Nanobody mutations at the interface with ribosomal protein eL18

The starting design is a nanobody (VHH) modelled against large ribosomal subunit protein eL18, with CDR2 lying along a helix near the start of the target chain and CDR3 reaching the surface beside it.

Target sequence, possibly one domain of the protein: MAKKIRKTNPVLVQLVRYLKIKSHENNAPIWKDIAERLERPLKNWANVNISRIERYANENEVVIVPGKVLSCGDLSKKITIAAWSFSKKAREKIEKAGGRCISIEQLVEENPEGKNVRIIG

Starting nanobody: QWQLVESGGGLVQAGGSLRLSCTASGFTVSTVPTGWYRQTAGNEREWVAFINPVGFTLYADSVKGRFTISRDNAKNTVYLQMNSLKPEDTAVYYCAALDRDPVGYSWGQGTPVTVSS

The predicted pose of the binder on its target:
């Protein structure tokens, strides 16, 4: 039985636990889904370019990426995006289009029931 | 240029209490996850406690019920209240903040805590 213990990343551990608690408290399966995706090895995390967000998301929509938002492509839509991380250029492009870059924790706090949140990744 | 400065360490008898402070500059402490680590000689840094931007807290099993992390946004400061201290808690305590873009840690210089029996 190969049981590896990755170096503990307390930021990740805290986020996963927070999401599972909030999923149960708010009867919101989306947060558990995101938590389970983040428990996967890093190589299996979403790495989502802005072009993919532009293609799949609608104006004024809220998007969650269980991973990193990368900067390739252009964004013309005003979108609120929650992710584990954003590259510097990706953040700039999102904000220039009038959107917001927020943490996953902040999205849960603003929208505990997870209604009308699109998962990209 | 994120900077973190710890204070509040010192010598205390077992069963005693200390409050550590970590004052941030160059960024707003409530915008990123912030926490405490500790290190004894010859060992890697060990995670102790964490507070996220929305105020959710998490603790290592070894300190649960004895340590409390908190944040004062007006002072841009994170605290670690350490109660019921044991000699095993003797270490250099480091404040850390995580920047996720790019992913990395910013560390303070550390504040030593010695718990005598």
């Amino acid at each position: 039985m190969a049981k590896k213990i990755r170096k503990t990343n307390p930021v990740l551990v805290q986020l996963v636990r927070y999401l599972k608690i909030k999923s149960h408290e708010n009867n919101a399966p989306i947060w558990k889904d995101i938590a389970e995706r983040l428990e996967r090895p890093l190589k299996n995390w979403a790495n989502v370019n802005i072009s993919r967000i532009e293609r799949y998301a609608n104006e004024n929509e809220v998007v969650i990426v269980p991973g990193k938002v990368l900067s390739c492509g252009d964004l013309s839509k005003k979108i609120t995006i929650a992710a584990w991380s954003f590259s510097k250029k990706a953040r700039e492009k999102i904000e220039k289009a009038g959107g917001r870059c927020i943490s996953i924790e902040q999205l849960v706090e603003e929208n505990p029931e997870g209604k009308n949140v699109r998962i990209i990744g | 240029q994120w900077q973190l400065v710890e204070s509040g360490g010192g010598l205390v008898q077992a069963g005693g209490s200390l409050r550590l402070s970590c004052t941030a500059s160059g960024f707003t402490v409530s915008t990123v996850p912030t926490g405490w680590y500790r290190q004894t000689a010859g060992n890697e840094r060990e995670w102790v406690a964490f507070i996220n931007p929305v105020g959710f807290t998490l603790y290592a099993d070894s300190v649960k019920g004895r340590f409390t992390i908190s944040r004062d946004n007006a002072k841009n400061t994170v605290y670690l209240q350490m109660n019921s201290l044991k000699p095993e808690d003797t270490a250099v305590y480091y404040c850390a903040a995580l920047d996720r873009d790019p992913v990395g840690y910013s560390w303070g210089q550390g504040t030593p805590v010695t718990v005598s029996s």

Numbering is sequential along each chain and follows no antibody scheme. Every structure and binding outcome here comes from computational prediction, not from measurement.

The binder's framework residues Tyr37 and Trp47 join Phe50 of CDR2 around target Pro10. Further along CDR2, Asn52 meets target Gln14, Leu58 covers target Val13, Gln14 and Arg17, Phe56 rests on target Tyr18 and Ile21, and Val54 sits against target Tyr18, Glu105 and Glu109. In CDR3, Leu98 and Arg100 touch target Val11, and Arg100 also reaches target Trp84 and Glu105. Framework Lys64 lies near the like charge of target Arg17. Each round is compared with the parent, meaning the best design so far.

1. R100Y, in CDR3, ranks worse than the starting design. The arginine lies against target Val11 and Trp84 and forms a salt bridge with target Glu105. The tyrosine variant has no reliable pose to inspect, but losing the charge pair is a plausible cause. Arg100 stays.

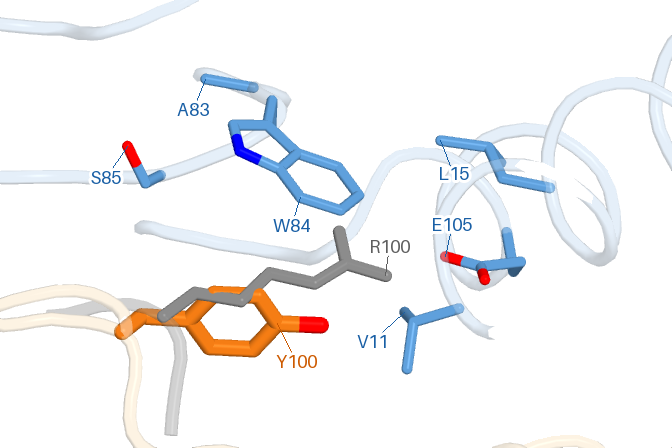
R100Y beside target Val11, Trp84 and Glu105, with the old side chain in gray, the new one in orange and target residues in blue. Each close-up shows one of several predicted models, with close polar atoms joined by dashes; some don't hold up in repeat predictions, and the text doesn't count them.

2. V54A, in CDR2, is predicted to diminish binding and is dropped. Valine fills space against target Tyr18, Glu105 and Glu109, and alanine is probably too small to do the same. The variant cannot be placed with confidence, so its contacts are unknown.

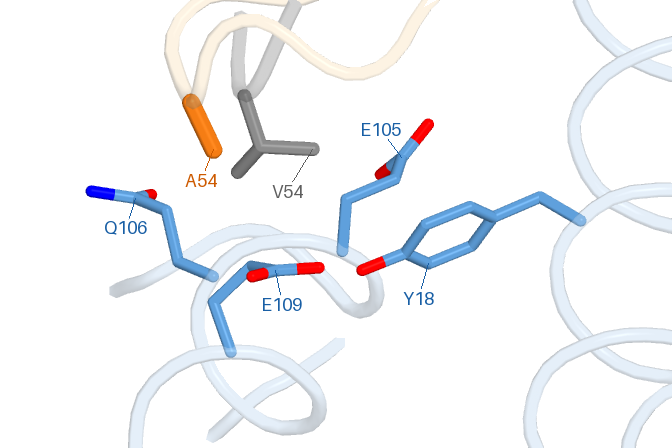
V54A with target Tyr18, Glu105 and Glu109.

3. With F56Y, the nanobody is expected to be a weaker binder, so the parent stands. This CDR2 phenylalanine rests on target Tyr18 and Ile21, a largely nonpolar patch. An added hydroxyl may be costly to bury there, though the variant's pose is too uncertain to check.

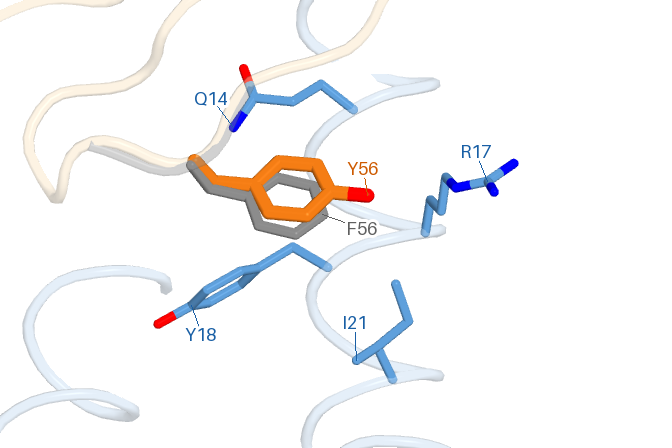
F56Y laid onto the parent's pose, near target Tyr18 and Ile21.

4. V54Y ranks about level with the parent and is not kept. Tyrosine retains the contacts with target Glu105 and Glu109 and trades target Tyr18 for Gln106, while binder Val103 picks up target Trp84. Together with round 2, this suggests that position 54 tolerates extra bulk better than a loss of it.

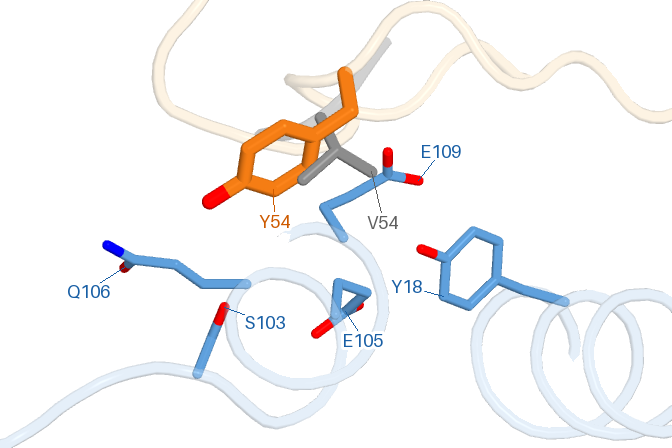
V54Y among target Tyr18, Glu105, Gln106 and Glu109.

5. P102D and Y105F, both in CDR3, are predicted to boost binding greatly, and the pair becomes the parent. Position 102 has no lasting target contact before or after. Binder Tyr105 only grazes target Asn9 and Pro10, whereas phenylalanine settles onto target Pro10 and Val11. CDR2 gains too: the backbones of Phe50 and Phe56 hydrogen-bond to target Gln14, and Leu58 reaches target Pro10. Removing the hydroxyl plausibly suits this nonpolar spot, but replacing the proline could also reshape the loop, so the credit cannot be divided.

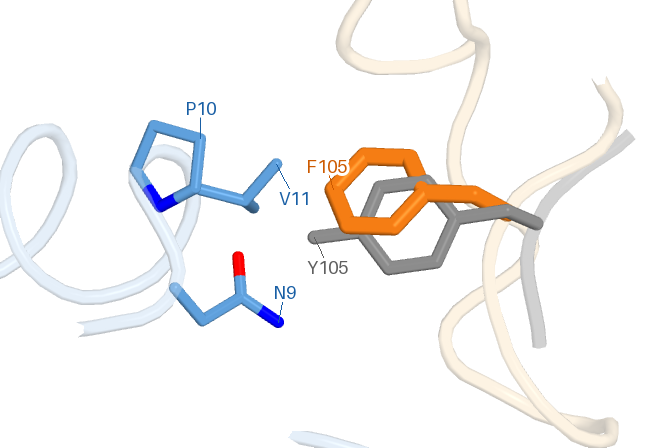
Y105F next to target Asn9, Pro10 and Val11.

6. T57N in CDR2 with F105I in CDR3 ranks far worse, and neither is kept. Position 57 just brushes target Gln14 with either side chain. Isoleucine at 105 loses the ring's hold on target Pro10 and Val11. Its shorter reach is a likely explanation, although the mutation is not tested alone.

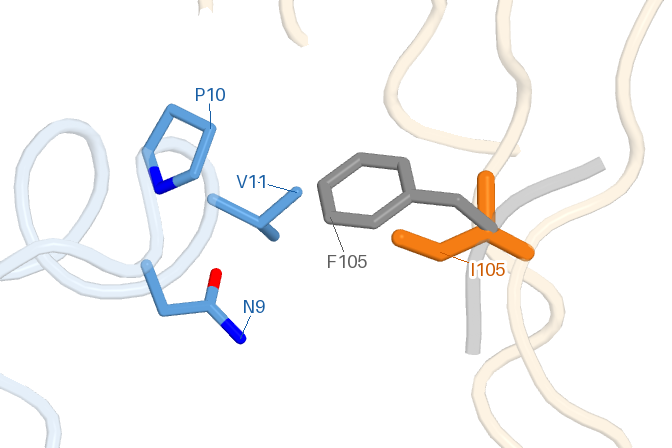
F105I with target Asn9, Pro10 and Val11.

7. Combining F56I and T57I in CDR2 gives what is expected to be a much weaker binder. In the parent, Phe56 spans target Gln14, Arg17, Tyr18 and Ile21, while Thr57 hardly meets the target. Isoleucine may be unable to cover that stretch of helix, but with two mutations and no dependable pose, the cause stays open. The parent is unchanged.

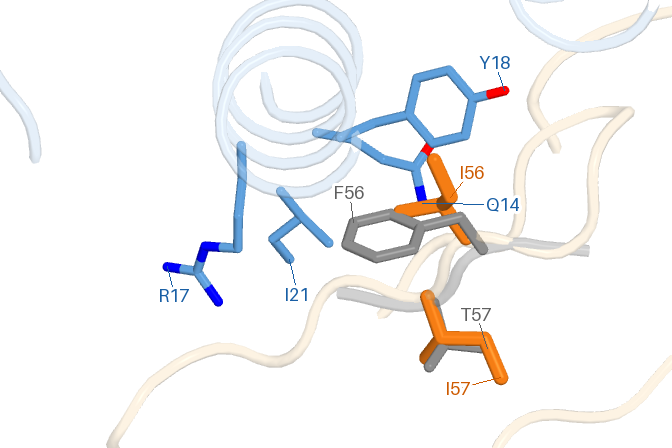
F56I and T57I overlaid on the parent's pose, with target Gln14, Arg17, Tyr18 and Ile21.

8. F50Y plus I51E, also in CDR2, ranks far worse and is discarded. Phe50 lies on target Pro10 and Val11, but tyrosine contacts target Gln14 instead, without the backbone hydrogen bond. Glu51 loses the isoleucine's faint touch on that glutamine. The whole pose shifts: binder Trp47 moves from target Pro10 to Gln14, which loses its contact with binder Asn52 and its hydrogen bond to binder Phe56. Either added polar group could be responsible.

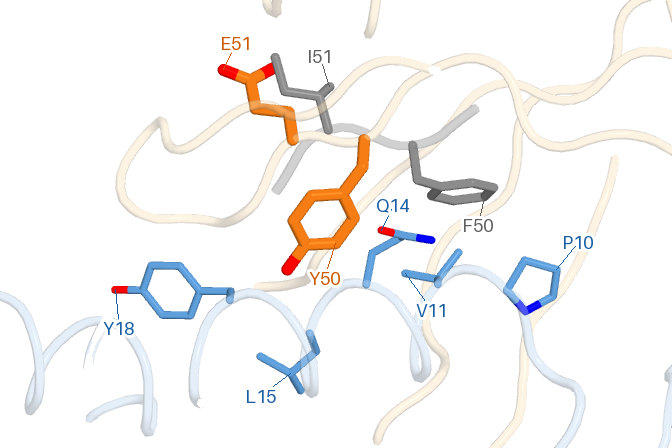
F50Y and I51E near target Pro10, Val11 and Gln14.

9. P33N in CDR1 and F50M in CDR2 are together predicted to diminish binding sharply, so the parent stays. Pro33 touches target Val11, and Phe50 covers target Pro10 and Val11. No trustworthy pose emerges for the variant. Both mutations replace a ring with a more flexible side chain, which may loosen the fit around this patch.

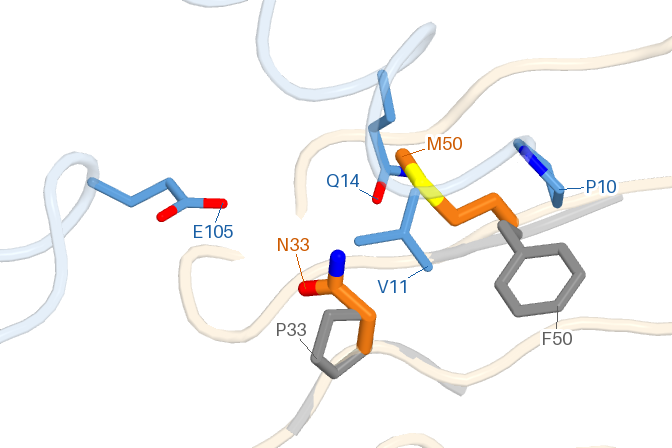
P33N and F50M placed on the parent's pose, by target Pro10, Val11 and Gln14.

10. L58F, in CDR2, ranks worse and is not carried forward. Leucine fits against target Pro10, Val13, Gln14 and Arg17; phenylalanine gives up Val13 and Arg17 for target Val11. Binder Asp101 gains a contact with target Phe86, but target Gln14 loses its hydrogen bonds to the CDR2 backbone and its contact with binder Asn52. The larger ring seems to disturb how the loop sits.

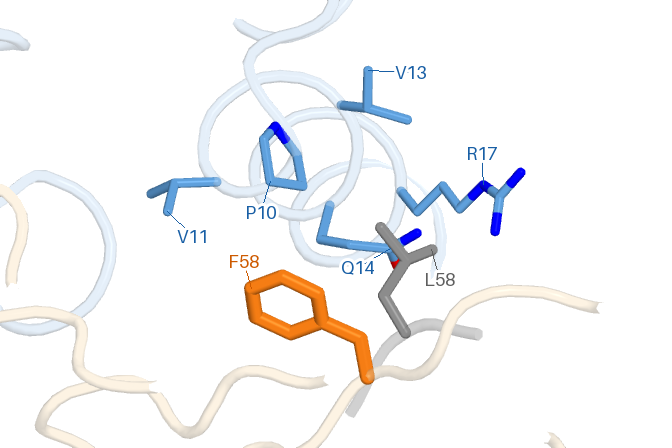
L58F with target Pro10, Val11, Val13, Gln14 and Arg17.

11. A much weaker binder is expected from N52Y with L58Y, and both are dropped. The original CDR2 residues each touch target Gln14, with Leu58 also covering the helix around it. Two tyrosines might crowd this area, though the variant's placement is too doubtful to show it.

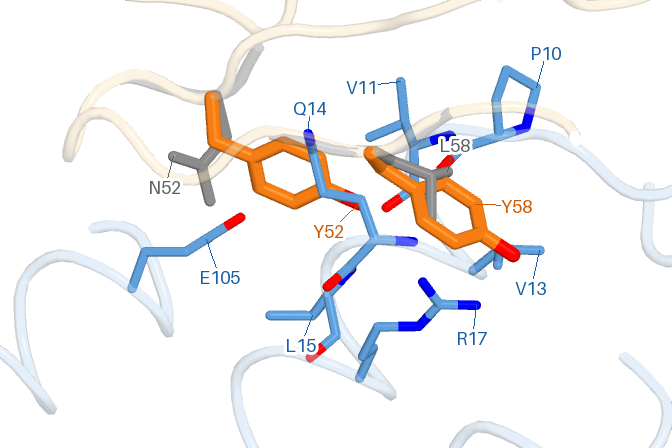
N52Y and L58Y superimposed on the parent's pose, with target Pro10, Val13, Gln14 and Arg17.

12. L58D ranks far worse, so leucine stays. Aspartate forms a salt bridge with target Arg17 and still touches target Gln14, but it loses target Pro10 and Val13. Binder Trp47 and Phe50 now lean on Gln14, Phe50 loses both Pro10 and its backbone hydrogen bond, and binder Asn52 comes off Gln14. A surface charge pair apparently cannot replace well-fitted nonpolar packing here.

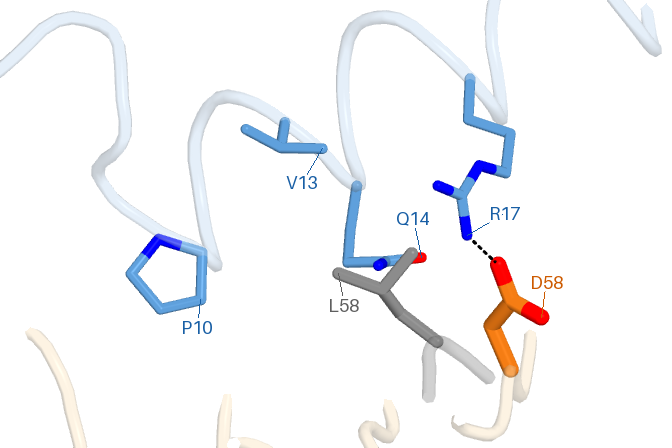
L58D beside target Pro10, Val13, Gln14 and Arg17.

13. N52S in CDR2 with V103D in CDR3 is predicted to boost binding, making this the new parent. Serine keeps the asparagine's contact with target Gln14. Aspartate at 103 touches target Ile5, where valine has no consistent partner. Either the smaller side chain at 52 or the added CDR3 contact could help, and this round does not separate them.

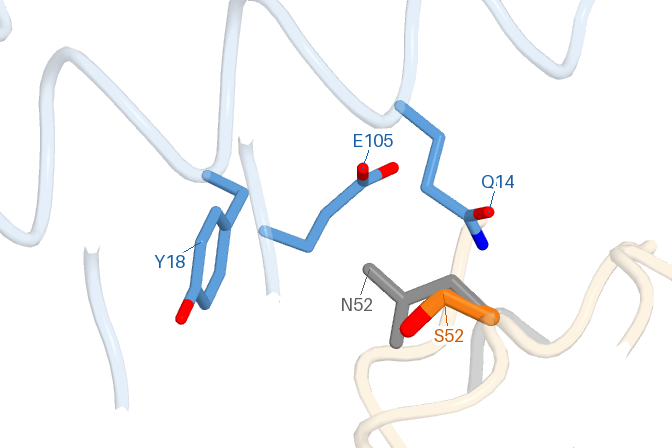
N52S with target Gln14, Tyr18 and Glu105.

14. G104E, in CDR3, ranks better and joins the parent. Neither glycine nor glutamate holds a steady contact with the target, so the contacts do not explain the gain. Longer-range attraction to the lysine-rich start of the target chain is one possibility.

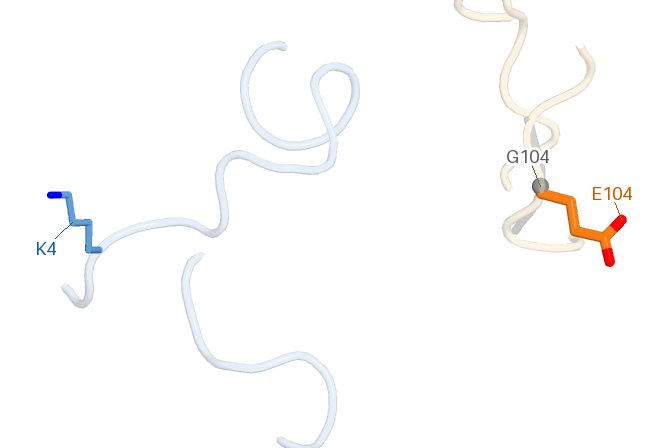
G104E and target Lys4.

15. V54Y in CDR2 paired with D101W in CDR3 is expected to make a much weaker binder and is rejected. Binder Asp101 hydrogen-bonds to the backbone of target Phe86 and forms a salt bridge with target Arg91. Tryptophan replaces these links with packing against target Phe86, Arg91 and Cys101. Tyr54 keeps target Glu105 and bonds to the backbone of target Gln106, but loses target Tyr18 and Glu109. Binder Tyr37 also leaves target Pro10, and binder Ser52 and Phe56 stop packing against target Gln14. Round 4 points suspicion toward D101W, though it tests V54Y on a different parent.

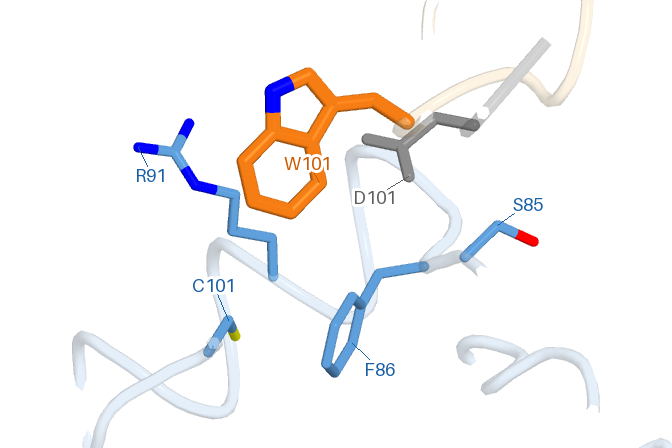
D101W among target Ser85, Phe86, Arg91 and Cys101.

16. P53Y, in CDR2, ranks worse, leaving the parent as it is. Proline makes no sustained target contact, while tyrosine reaches target Ser103 and Glu105. Those added contacts do not account for the decline; the proline may help hold the loop's shape.

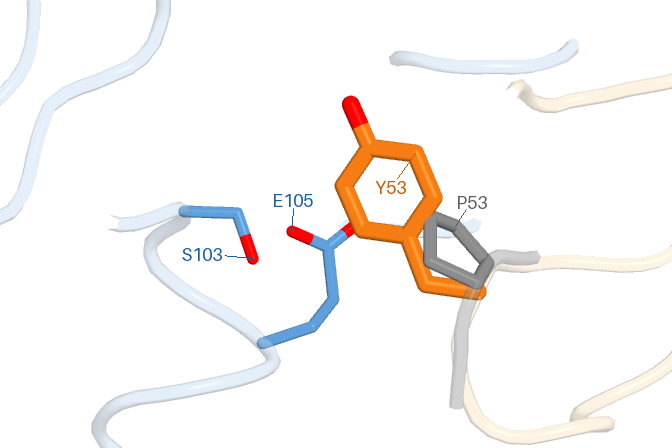
P53Y near target Ser103 and Glu105.

17. R100Y, this time on the current parent, is predicted to diminish binding greatly and is not kept. Arginine lies against target Trp84 and pairs with target Glu105, whereas tyrosine touches only target Ser103. As in round 1, a long, positively charged side chain appears to suit this site better than a neutral ring.

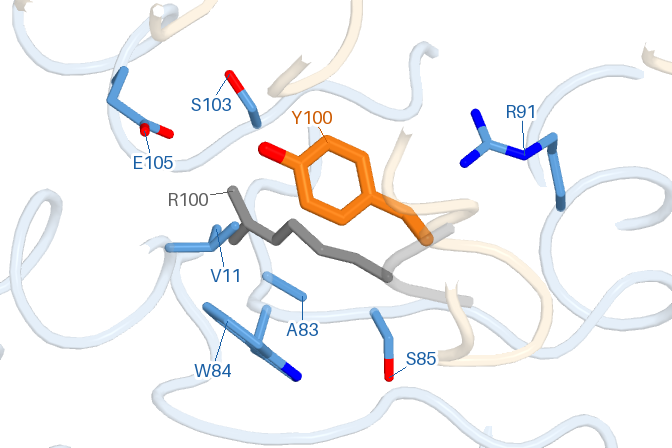
R100Y with target Trp84, Ser103 and Glu105.

18. D101L ranks far worse, and the aspartate is retained. Leucine can form neither the hydrogen bond to target Phe86 nor the salt bridge with target Arg91, and it merely skims those residues and target Lys88. A new hydrogen bond from binder Asp103 to target Trp84 does not compensate. This single mutation supports the idea that position 101 depends on its polar links.

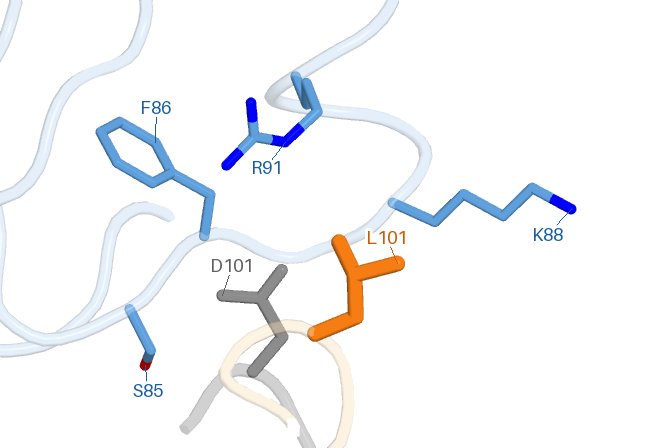
D101L beside target Phe86, Lys88 and Arg91.

19. With V54Y and R100I together, the expected result is a much weaker binder, and the parent stands. Val54 normally meets target Tyr18, Glu105 and Glu109, and Arg100 meets target Trp84 and Glu105. The variant yields no convincing pose. Losing the salt bridge would fit rounds 1 and 17, but a contribution from Tyr54 cannot be excluded.

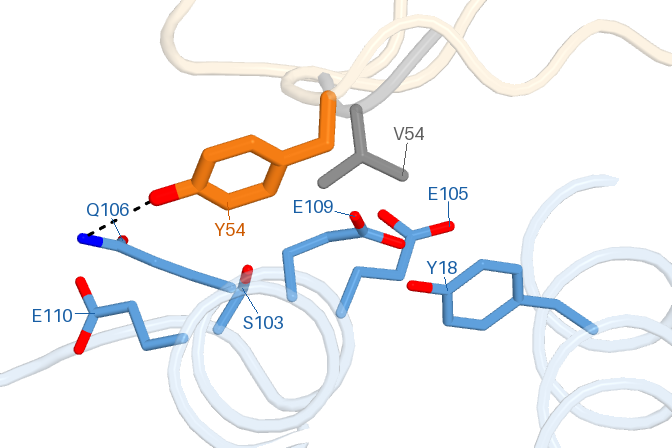
V54Y with target Tyr18, Glu105, Gln106 and Glu109.

The best design overall comes from round 14 and carries N52S, P102D, V103D, G104E and Y105F. It ranks far better than the start, and its interface is predicted with confidence.

Final nanobody: QWQLVESGGGLVQAGGSLRLSCTASGFTVSTVPTGWYRQTAGNEREWVAFISPVGFTLYADSVKGRFTISRDNAKNTVYLQMNSLKPEDTAVYYCAALDRDDDEFSWGQGTPVTVSS

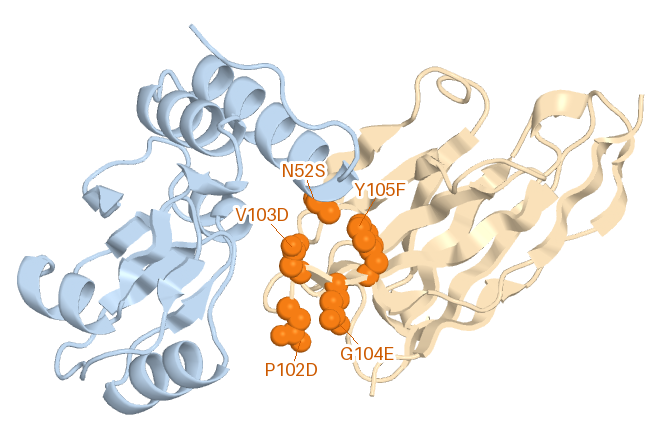
The whole final complex, with the target in pale blue, the binder in pale orange and side chains that differ from the start as orange spheres.

For this target, the predictions favor a nonpolar cradle around its Pro10 and Val11, built from binder Pro33, Tyr37, Trp47, Phe50, Leu98 and Phe105. Along the target helix, they favor binder Leu58 and Phe56, with the backbones of Phe50, Ser52 and Phe56 hydrogen-bonding to target Gln14. Binder position 54 seems to need more bulk than alanine, and proline is preferred to tyrosine at 53.

In CDR3, the predictions favor two charge pairs: binder Arg100 with target Glu105, and binder Asp101 with target Arg91. Acidic residues at binder positions 102 to 104 accompany the gains, though only Glu104 is tested alone. The changes to avoid, on this computed evidence, are removing either charge pair, adding a hydroxyl to the interface phenylalanines (clearest at 56), and putting a ring or an acid at 58. New contacts tend not to pay when they disturb the hydrogen bonds to target Gln14.